Side-chain swaps in a minibinder against an archaeal hydrogenase

The target is a hydrogenase from Archaea, possibly a single domain of it.

Target sequence: MNAEEFIEKLKKELGKDVSNFKVVTTEHGLSKSKAYRVWADADSKNFKNVVKKLFSLQEYPHFSVSSGFDAGKTIEILLHFALNYANPKALVLFTLRVKLPKQRPKMKTITDLIPGAMISEKEKREFFGIKIEGLAPGKMFLDDSLSGVYPWRRDSKGADKIAKNLHSGDAIE

Starting binder sequence: GRPYNFYFPILMDLIYGPIPPSKKLKYAEILLRDKKGELFLLRVPAKDFKYEGGNYRVKLDARKFKDFEIVGFNFFLEPYH

Structure prediction before any mutation:
Amino acid sequence: MNAEEFIEKLKKELGKDVSNFKVVTTEHGLSKSKAYRVWADADSKNFKNVVKKLFSLQEYPHFSVSSGFDAGKTIEILLHFALNYANPKALVLFTLRVKLPKQRPKMKTITDLIPGAMISEKEKREFFGIKIEGLAPGKMFLDDSLSGVYPWRRDSKGADKIAKNLHSGDAIE
Amino acid sequence: GRPYNFYFPILMDLIYGPIPPSKKLKYAEILLRDKKGELFLLRVPAKDFKYEGGNYRVKLDARKFKDFEIVGFNFFLEPYH
Repeated sequence: MNAEEFIEKLKKELGKDVSNFKVVTTEHGLSKSKAYRVWADADSKNFKNVVKKLFSLQEYPHFSVSSGFDAGKTIEILLHFALNYANPKALVLFTLRVKLPKQRPKMKTITDLIPGAMISEKEKREFFGIKIEGLAPGKMFLDDSLSGVYPWRRDSKGADKIAKNLHSGDAIE
Repeated sequence: GRPYNFYFPILMDLIYGPIPPSKKLKYAEILLRDKKGELFLLRVPAKDFKYEGGNYRVKLDARKFKDFEIVGFNFFLEPYH
């Protein structure tokens, strides 16, 4: 399936479960090969249904990784997928943006659908202080010396409140 | 992509995947811990990154981190509200 046909099918399947559906096409390398990127937003209640719908579009959607950032009033989680990869020239890179209120941020695990997401989810739970319902217990990254610290927040619980700045070329302060 | 990769004893690639179209990279931060357990943040400004294929990439000298444990790496984006 070419990329345009797949993206049309993707948009139709996701329907009302997403907002701000956006296609970004870029050219890369000396060959001018195209990269097809698709963005869509979902809230914490609907995002898992979007993930389920990816399985209806193709036999195995590839989950690459999640990433996140502190946007101020929200913590935002980006779920990155590679779709339509059976046609390498028509690879579609889909990113689902999940916005969580910073006060008591919460979302459901996708590890029941995609076991390979567990490490990404544990990282986000530990570094942002997100409650992830259904995710296996236990820390993988931070030890007890960082209890109550969520390093990638930009609020009073962030690492920037307890860590020293290391400047290029400077001695450690 | 993962937040970072370490392929060679003297070089470290930091690769960060796409960011939302409405956001810009302000800087990346690497959280480091020394042998005494003290925490440090190293900021890598956006201008040091190369943007290609929807990803941000910077090469860092791994020898500067030989006495540190790398705890993690992340992007900080603007605007921030």

All structures and outcomes here are computed predictions, untested by experiment.

The first variant swaps binder leucine 77 to proline. Leu77 lies in a strand, against target Phe69. Where this swap is made, predicted affinity slips, and the starting design remains the template, the best design so far. Proline still touches Phe69, but it lacks a backbone NH and probably suits a strand poorly.

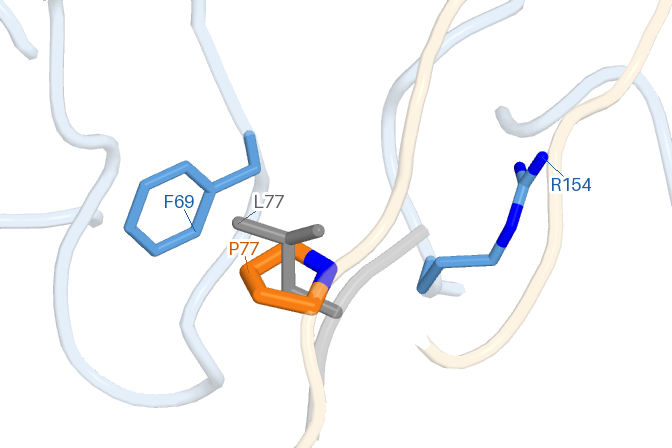
Leucine 77 to proline near target Phe69 and Arg154, with the old side chain gray, the new one orange and target residues blue. These views use one predicted model apiece and draw its polar contacts as dashes; the description keeps to bonds found in a majority of the models.

Next, leucine 41 to methionine accompanies tyrosine 80 to asparagine. Strand residue Leu41 touches target Ala159 and pairs its backbone with Lys164 and Leu166, while loop residue Tyr80 covers target Asp70 through Gly72 and Arg154. As long as both swaps are included, the binder is expected to underperform the template badly. No reliable binding arrangement emerges, so contacts cannot apportion the blame.

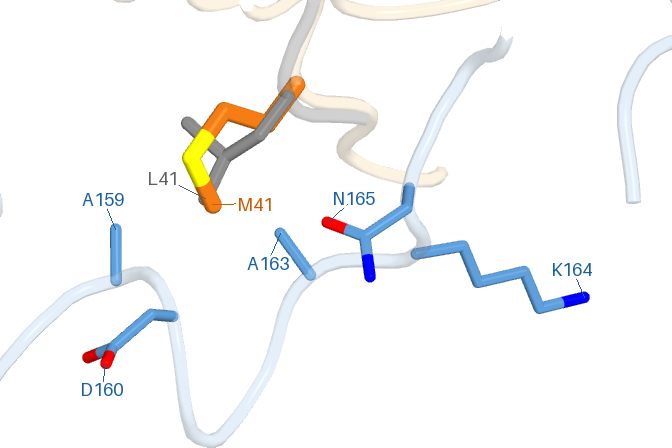
Leucine 41 to methionine, overlaid on the template's pose, near target Ala159, Asp160 and Lys164.

Glycine 53 to aspartate alters a binder loop whose backbone hydrogen-bonds to target His28 and Arg37. With this swap, the modelled binder may well bind less avidly. Aspartate rests against His28 without those bonds, which may be the cost in this template.

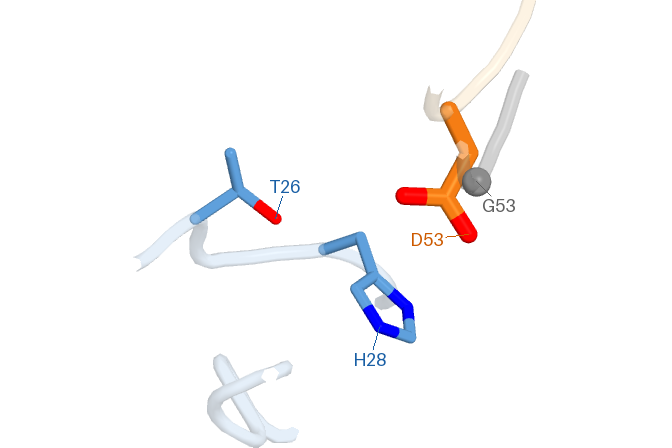
Glycine 53 to aspartate beside target Thr26 and His28.

Another variant combines isoleucine 19 to aspartate, in a loop, with asparagine 55 to tyrosine, in a strand. The old residues only graze target Trp39 and Arg37, respectively. What the pair produces is much weaker predicted binding. The binder cannot be placed with confidence, leaving the cause unclear.

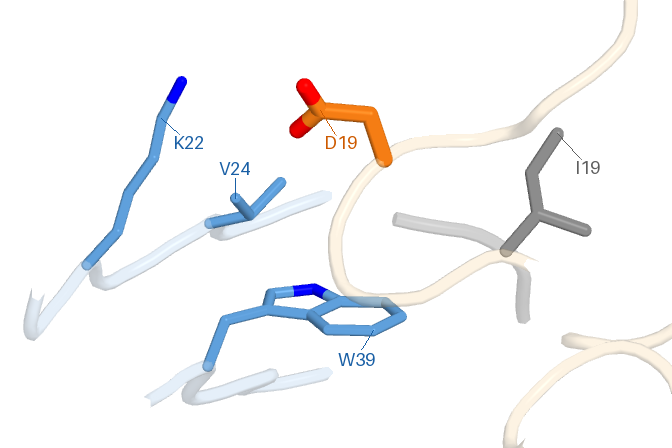
Isoleucine 19 to aspartate, overlaid on the template's pose, near target Lys22, Val24 and Trp39.

Proline 21 to tyrosine comes with phenylalanine 76 to aspartate. Loop residue Pro21 meets target Lys22 and Trp39, and strand residue Phe76 meets target Trp152 and Arg154. The prediction flags a large affinity loss. Asp76 forms a salt bridge with Arg154, but Tyr21 finds no lasting contact and the binder shifts. A charge pair apparently cannot replace the packing lost across both sites.

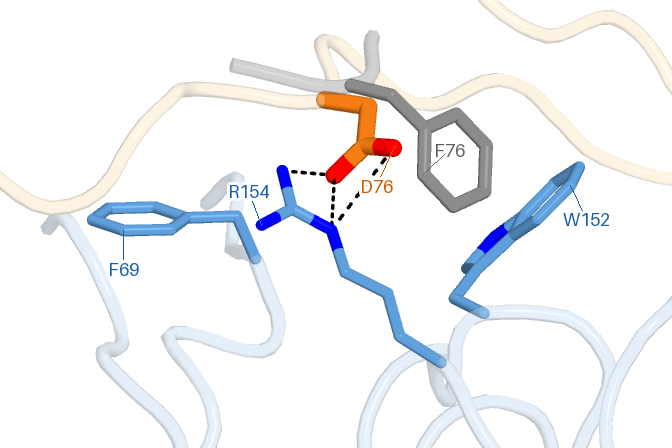
Phenylalanine 76 to aspartate among target Phe69, Trp152 and Arg154.

Now take two strand swaps, glutamate 29 to lysine and leucine 42 to isoleucine. Glu29 brushes target Trp152, and Leu42 leans on target Leu166. The pair, when placed in the template, shifts predicted binding favorably, and both are carried forward. Lys29 forms a salt bridge with target Asp160, Ile42 keeps the Leu166 contact, and binder Ser22 gains a hydrogen bond to target Arg97. Reversing a charge near an acidic residue plausibly helps, though neither swap is tested alone.

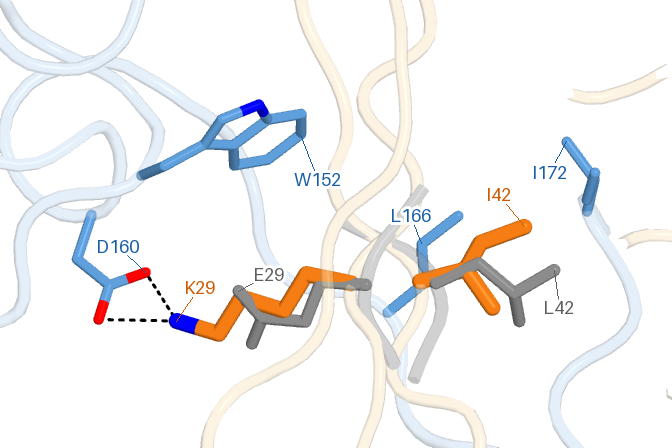
Leucine 42 to isoleucine and glutamate 29 to lysine, with target Trp152, Asp160, Leu166 and Ile172.

Phenylalanine 73 to histidine changes a strand residue that scarcely reaches target Trp152. Where this swap is made, computed affinity climbs, and the variant becomes the template. Histidine touches Trp152 just as lightly, so its own contacts do not explain the gain. The benefit may be indirect, as binder Val44 and Leu60 now meet target Ile172, and binder Phe75 meets target Ser67.

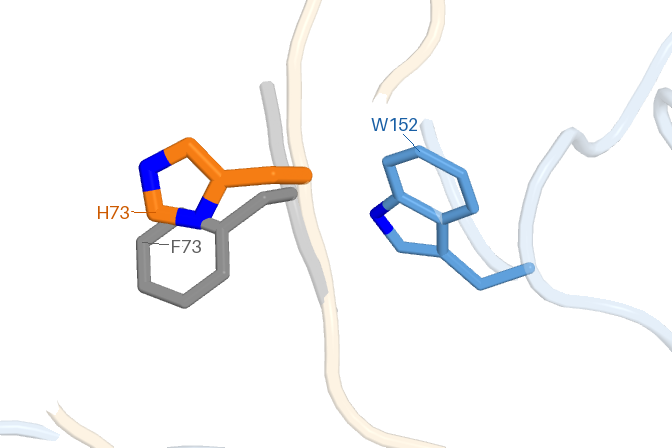
Phenylalanine 73 to histidine near target Trp152.

Glycine 17 to alanine is next paired with glycine 53 to aspartate. Both sit in loops, where Gly17 has no stable target contact and the Gly53 backbone bonds to target Arg37. As long as both are included, the binder is predicted to fall far behind the template. Ala17 finds no partner, Asp53 trades the Arg37 bond for contact with target His28, and binder Arg33 loses its salt bridge to target Asp143. Replacing both glycines may restrict useful loop shapes.

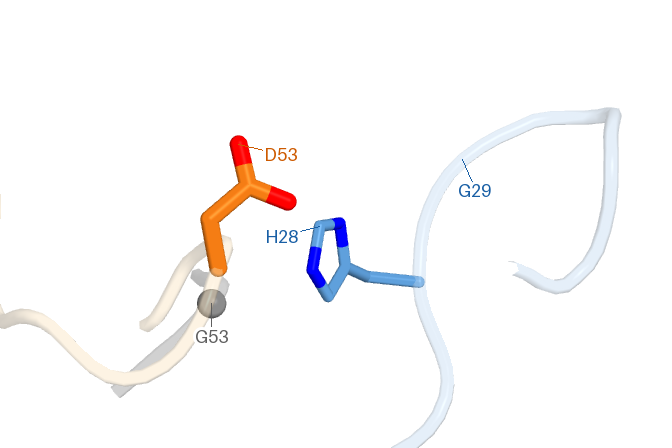
Glycine 53 to aspartate beside target His28 and Gly29.

Leucine 77 to proline returns in the updated template, where Leu77 touches target Phe69 and its backbone bonds to target Arg154. With this swap, the modelled binder may well bind far less avidly. Proline keeps both contacts, yet the whole binder moves, again suggesting a strained strand.

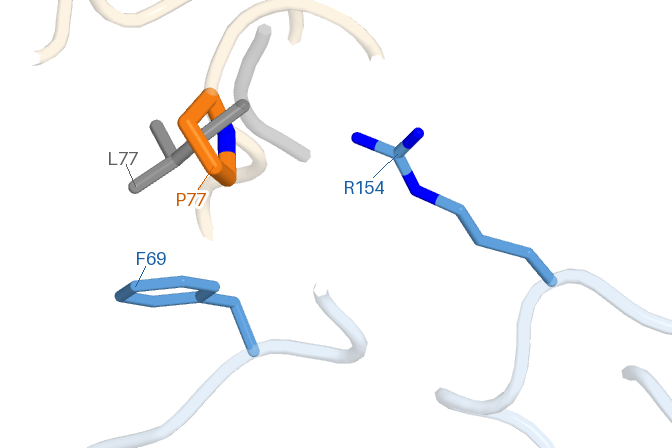
Leucine 77 to proline with target Phe69 and Arg154.

Glycine 17 to alanine is then made alone, at a loop position with no steady target partner. What it produces is weaker predicted binding. Alanine also makes no stable contact, while binder Arg43 loses its salt bridge to target Asp160 and binder Phe75 leaves target Ser67 and Phe69. The loop may need backbone angles that glycine adopts more easily.

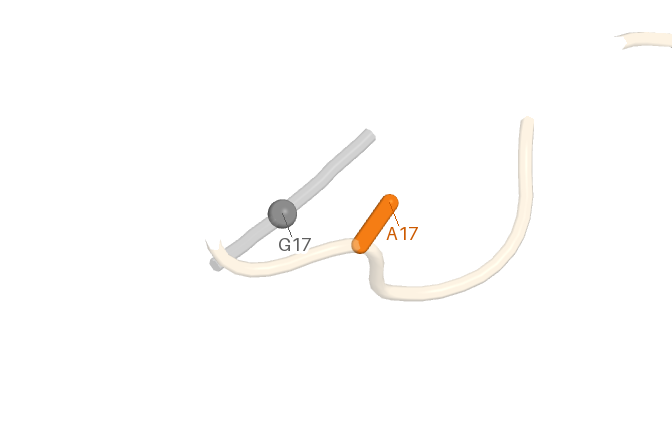
Glycine 17 to alanine, with no target residue near enough to draw.

Lysine 23 to tyrosine replaces a loop residue that lies on target Phe69, close to the like charge of target Arg97. The computed flag on this swap is a loss of affinity. Tyrosine keeps the Phe69 contact and removes the repulsion, but binder Val44 and Leu60 give way to Phe68 at target Ile172. The local contacts do not explain the loss.

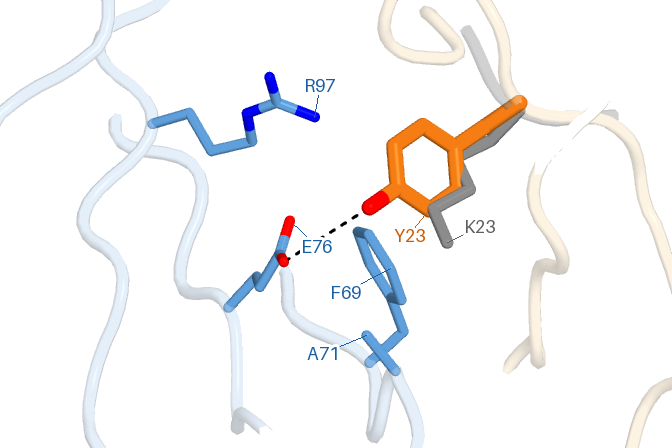
Lysine 23 to tyrosine near target Phe69, Ala71, Glu76 and Arg97.

Lysine 29 to tyrosine changes the strand residue salt-bridged to target Asp160. This swap, when placed in the template, shifts modelled binding unfavorably. Tyrosine hydrogen-bonds to Asp160 and lies against it and target Trp152. A neutral hydrogen bond with extra packing seems worth less here than a complementary charge.

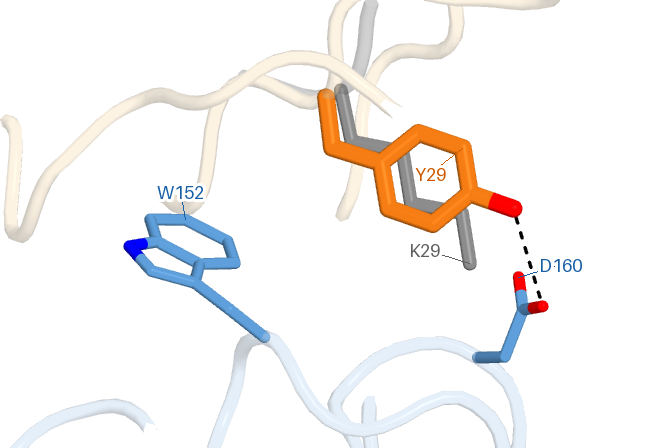
Lysine 29 to tyrosine beside target Trp152 and Asp160.

Arginine 33 to lysine comes with phenylalanine 40 to tyrosine, both in strands. Arg33 forms a salt bridge with target Asp143 and a hydrogen bond with Ser145, while Phe40 rests on target Lys164 and Leu166. Where these swaps are made, predicted affinity is roughly preserved, and the template stays unchanged. The Ser145 bond goes, but Lys33 keeps the salt bridge and Tyr40 the packing, probably because charge and ring are conserved.

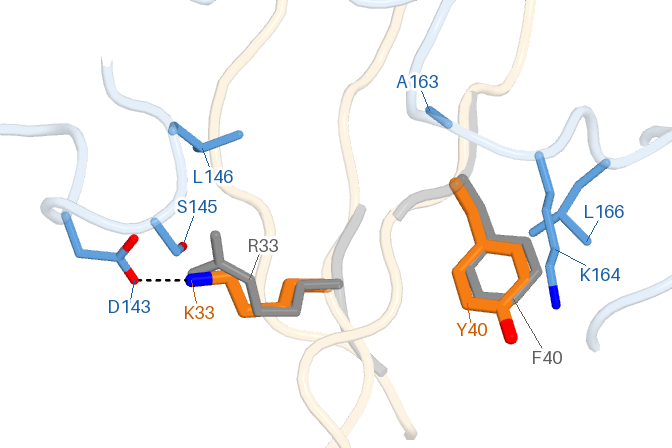
Phenylalanine 40 to tyrosine and arginine 33 to lysine, with target Asp143, Ser145, Lys164 and Leu166.

Proline 18 to glutamate is combined with aspartate 48 to lysine, both in loops. Pro18 nestles against target Trp39 and His80, and Asp48 skims target Ala171 and Ile172. As long as the pair is included, the binder is expected to trail the template by a wide margin. Glu18 keeps proline's partners and adds a salt bridge to target Arg37, but Lys48 holds no contact and binder Arg33 loses its bridge to target Asp143. Lost proline rigidity may matter, although either swap could be responsible.

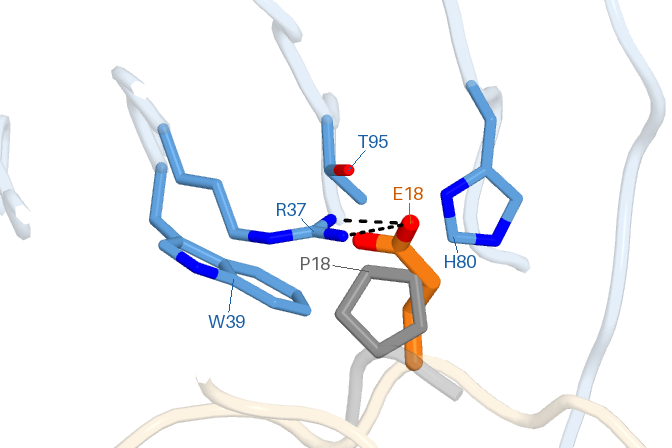
Proline 18 to glutamate among target Arg37, Trp39, His80 and Thr95.

Phenylalanine 40 to tyrosine now joins leucine 77 to proline. Phe40 contacts target Lys164 and Leu166, and Leu77 contacts target Phe69 and Arg154. With both swaps, the modelled binder may well bind much less avidly. Their packing survives, but the backbone bond to Arg154 disappears and the binder shifts. Proline is the likelier cause, since it does similar damage alone.

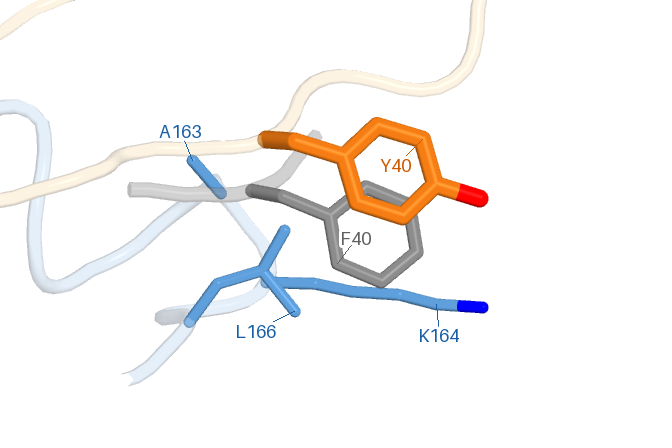
Phenylalanine 40 to tyrosine near target Ala163, Lys164 and Leu166.

Glycine 53 to aspartate is tried alone in the current template, where the glycine backbone bonds to target Arg37. What it produces is essentially unaltered predicted binding, and it is not kept. Aspartate retains the Arg37 bond while touching and hydrogen-bonding to target His28. Both earlier variants with Asp53 lack the Arg37 bond, so tolerance may depend on how the loop sits.

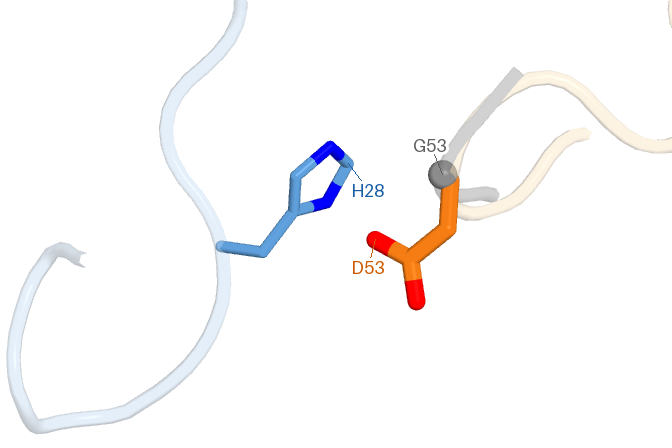
Glycine 53 to aspartate beside target His28.

Asparagine 74 to glutamine lengthens a strand residue that hydrogen-bonds to the backbone of target Gly68 and touches Trp152. The prediction flags a steep affinity loss. Glutamine keeps both contacts and reaches target Phe128, but the binder shifts, losing contacts with target Pro151, Asp143 and Ile162. Holding the same bond with a longer side chain probably pushes the binder out of position.

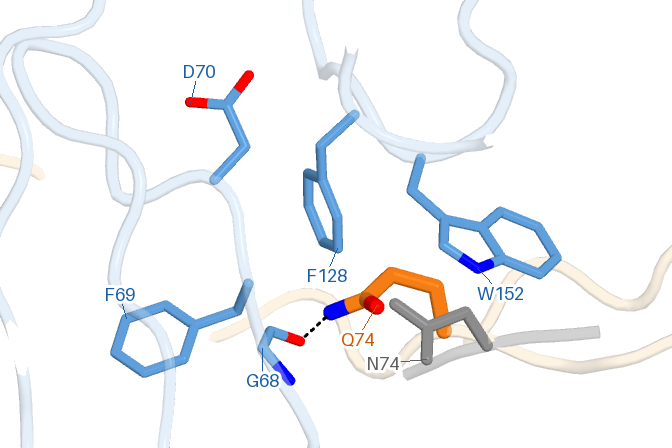
Asparagine 74 to glutamine among target Gly68, Phe69, Phe128 and Trp152.

Proline 18 to lysine replaces the loop residue seated on target Trp39 and His80. This swap, when placed in the template, shifts computed binding sharply for the worse. Lysine keeps His80, loses Trp39 and brings a positive charge near target Arg37. Repulsion may contribute, but the glutamate variant also fares badly, which suggests that proline's compact, rigid ring matters.

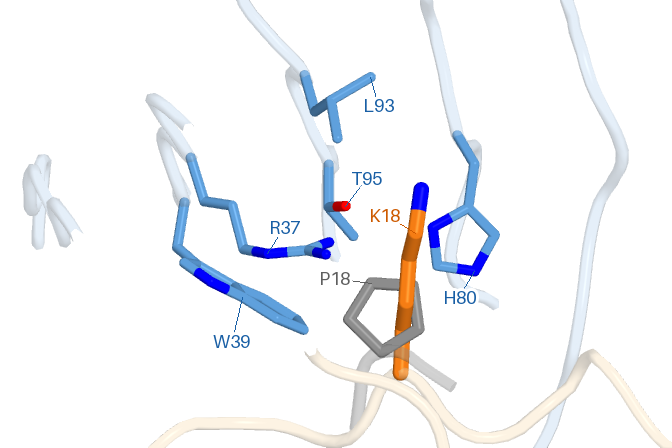
Proline 18 to lysine among target Arg37, Trp39 and His80.

The best design overall carries glutamate 29 to lysine, leucine 42 to isoleucine and phenylalanine 73 to histidine. It is predicted to bind far better than the start, with a confidently modelled interface.

Final binder sequence: GRPYNFYFPILMDLIYGPIPPSKKLKYAKILLRDKKGELFLIRVPAKDFKYEGGNYRVKLDARKFKDFEIVGHNFFLEPYH

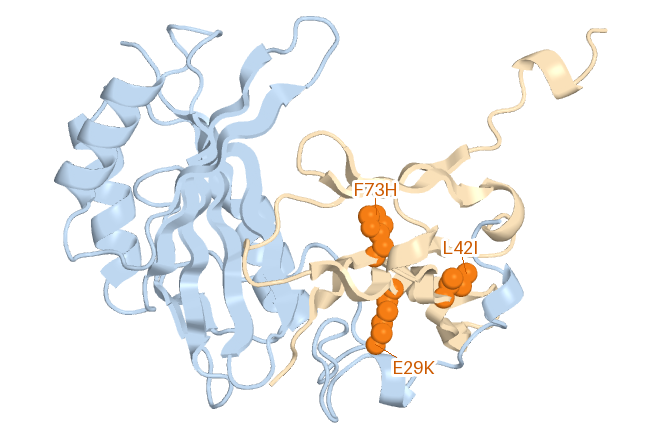
The whole final complex, with the target pale blue, the binder pale orange and side chains that differ from the start as orange spheres.

The predictions favor a binder with compact prolines at 18, 20 and 21 against target Trp39, and a flexible glycine at 17. Hydrophobic binder residues Leu31, Phe75, Phe76 and Leu77 cover target Trp152 and Phe69, the short polar Asn74 bonds to target Gly68, and aromatic Tyr80 lies over target Asp70 through Gly72. Binder residues 39 to 42 supply nonpolar packing and backbone pairing around target Lys164 and Leu166. Several of these roles rest on modelled contacts or paired swaps only.

Positive side chains are favored at binder positions 29 and 33, facing target Asp160 and Asp143, and histidine is preferred to phenylalanine at 73. Lysine at 33 with tyrosine at 40 is tolerated, while aspartate at 53 is neutral at best. The predictions argue against proline at 77, glutamine at 74, a charged residue at 18, alanine at 17 and tyrosine at 23 or 29. An added local contact is not expected to help if it unsettles the rest of this broad interface.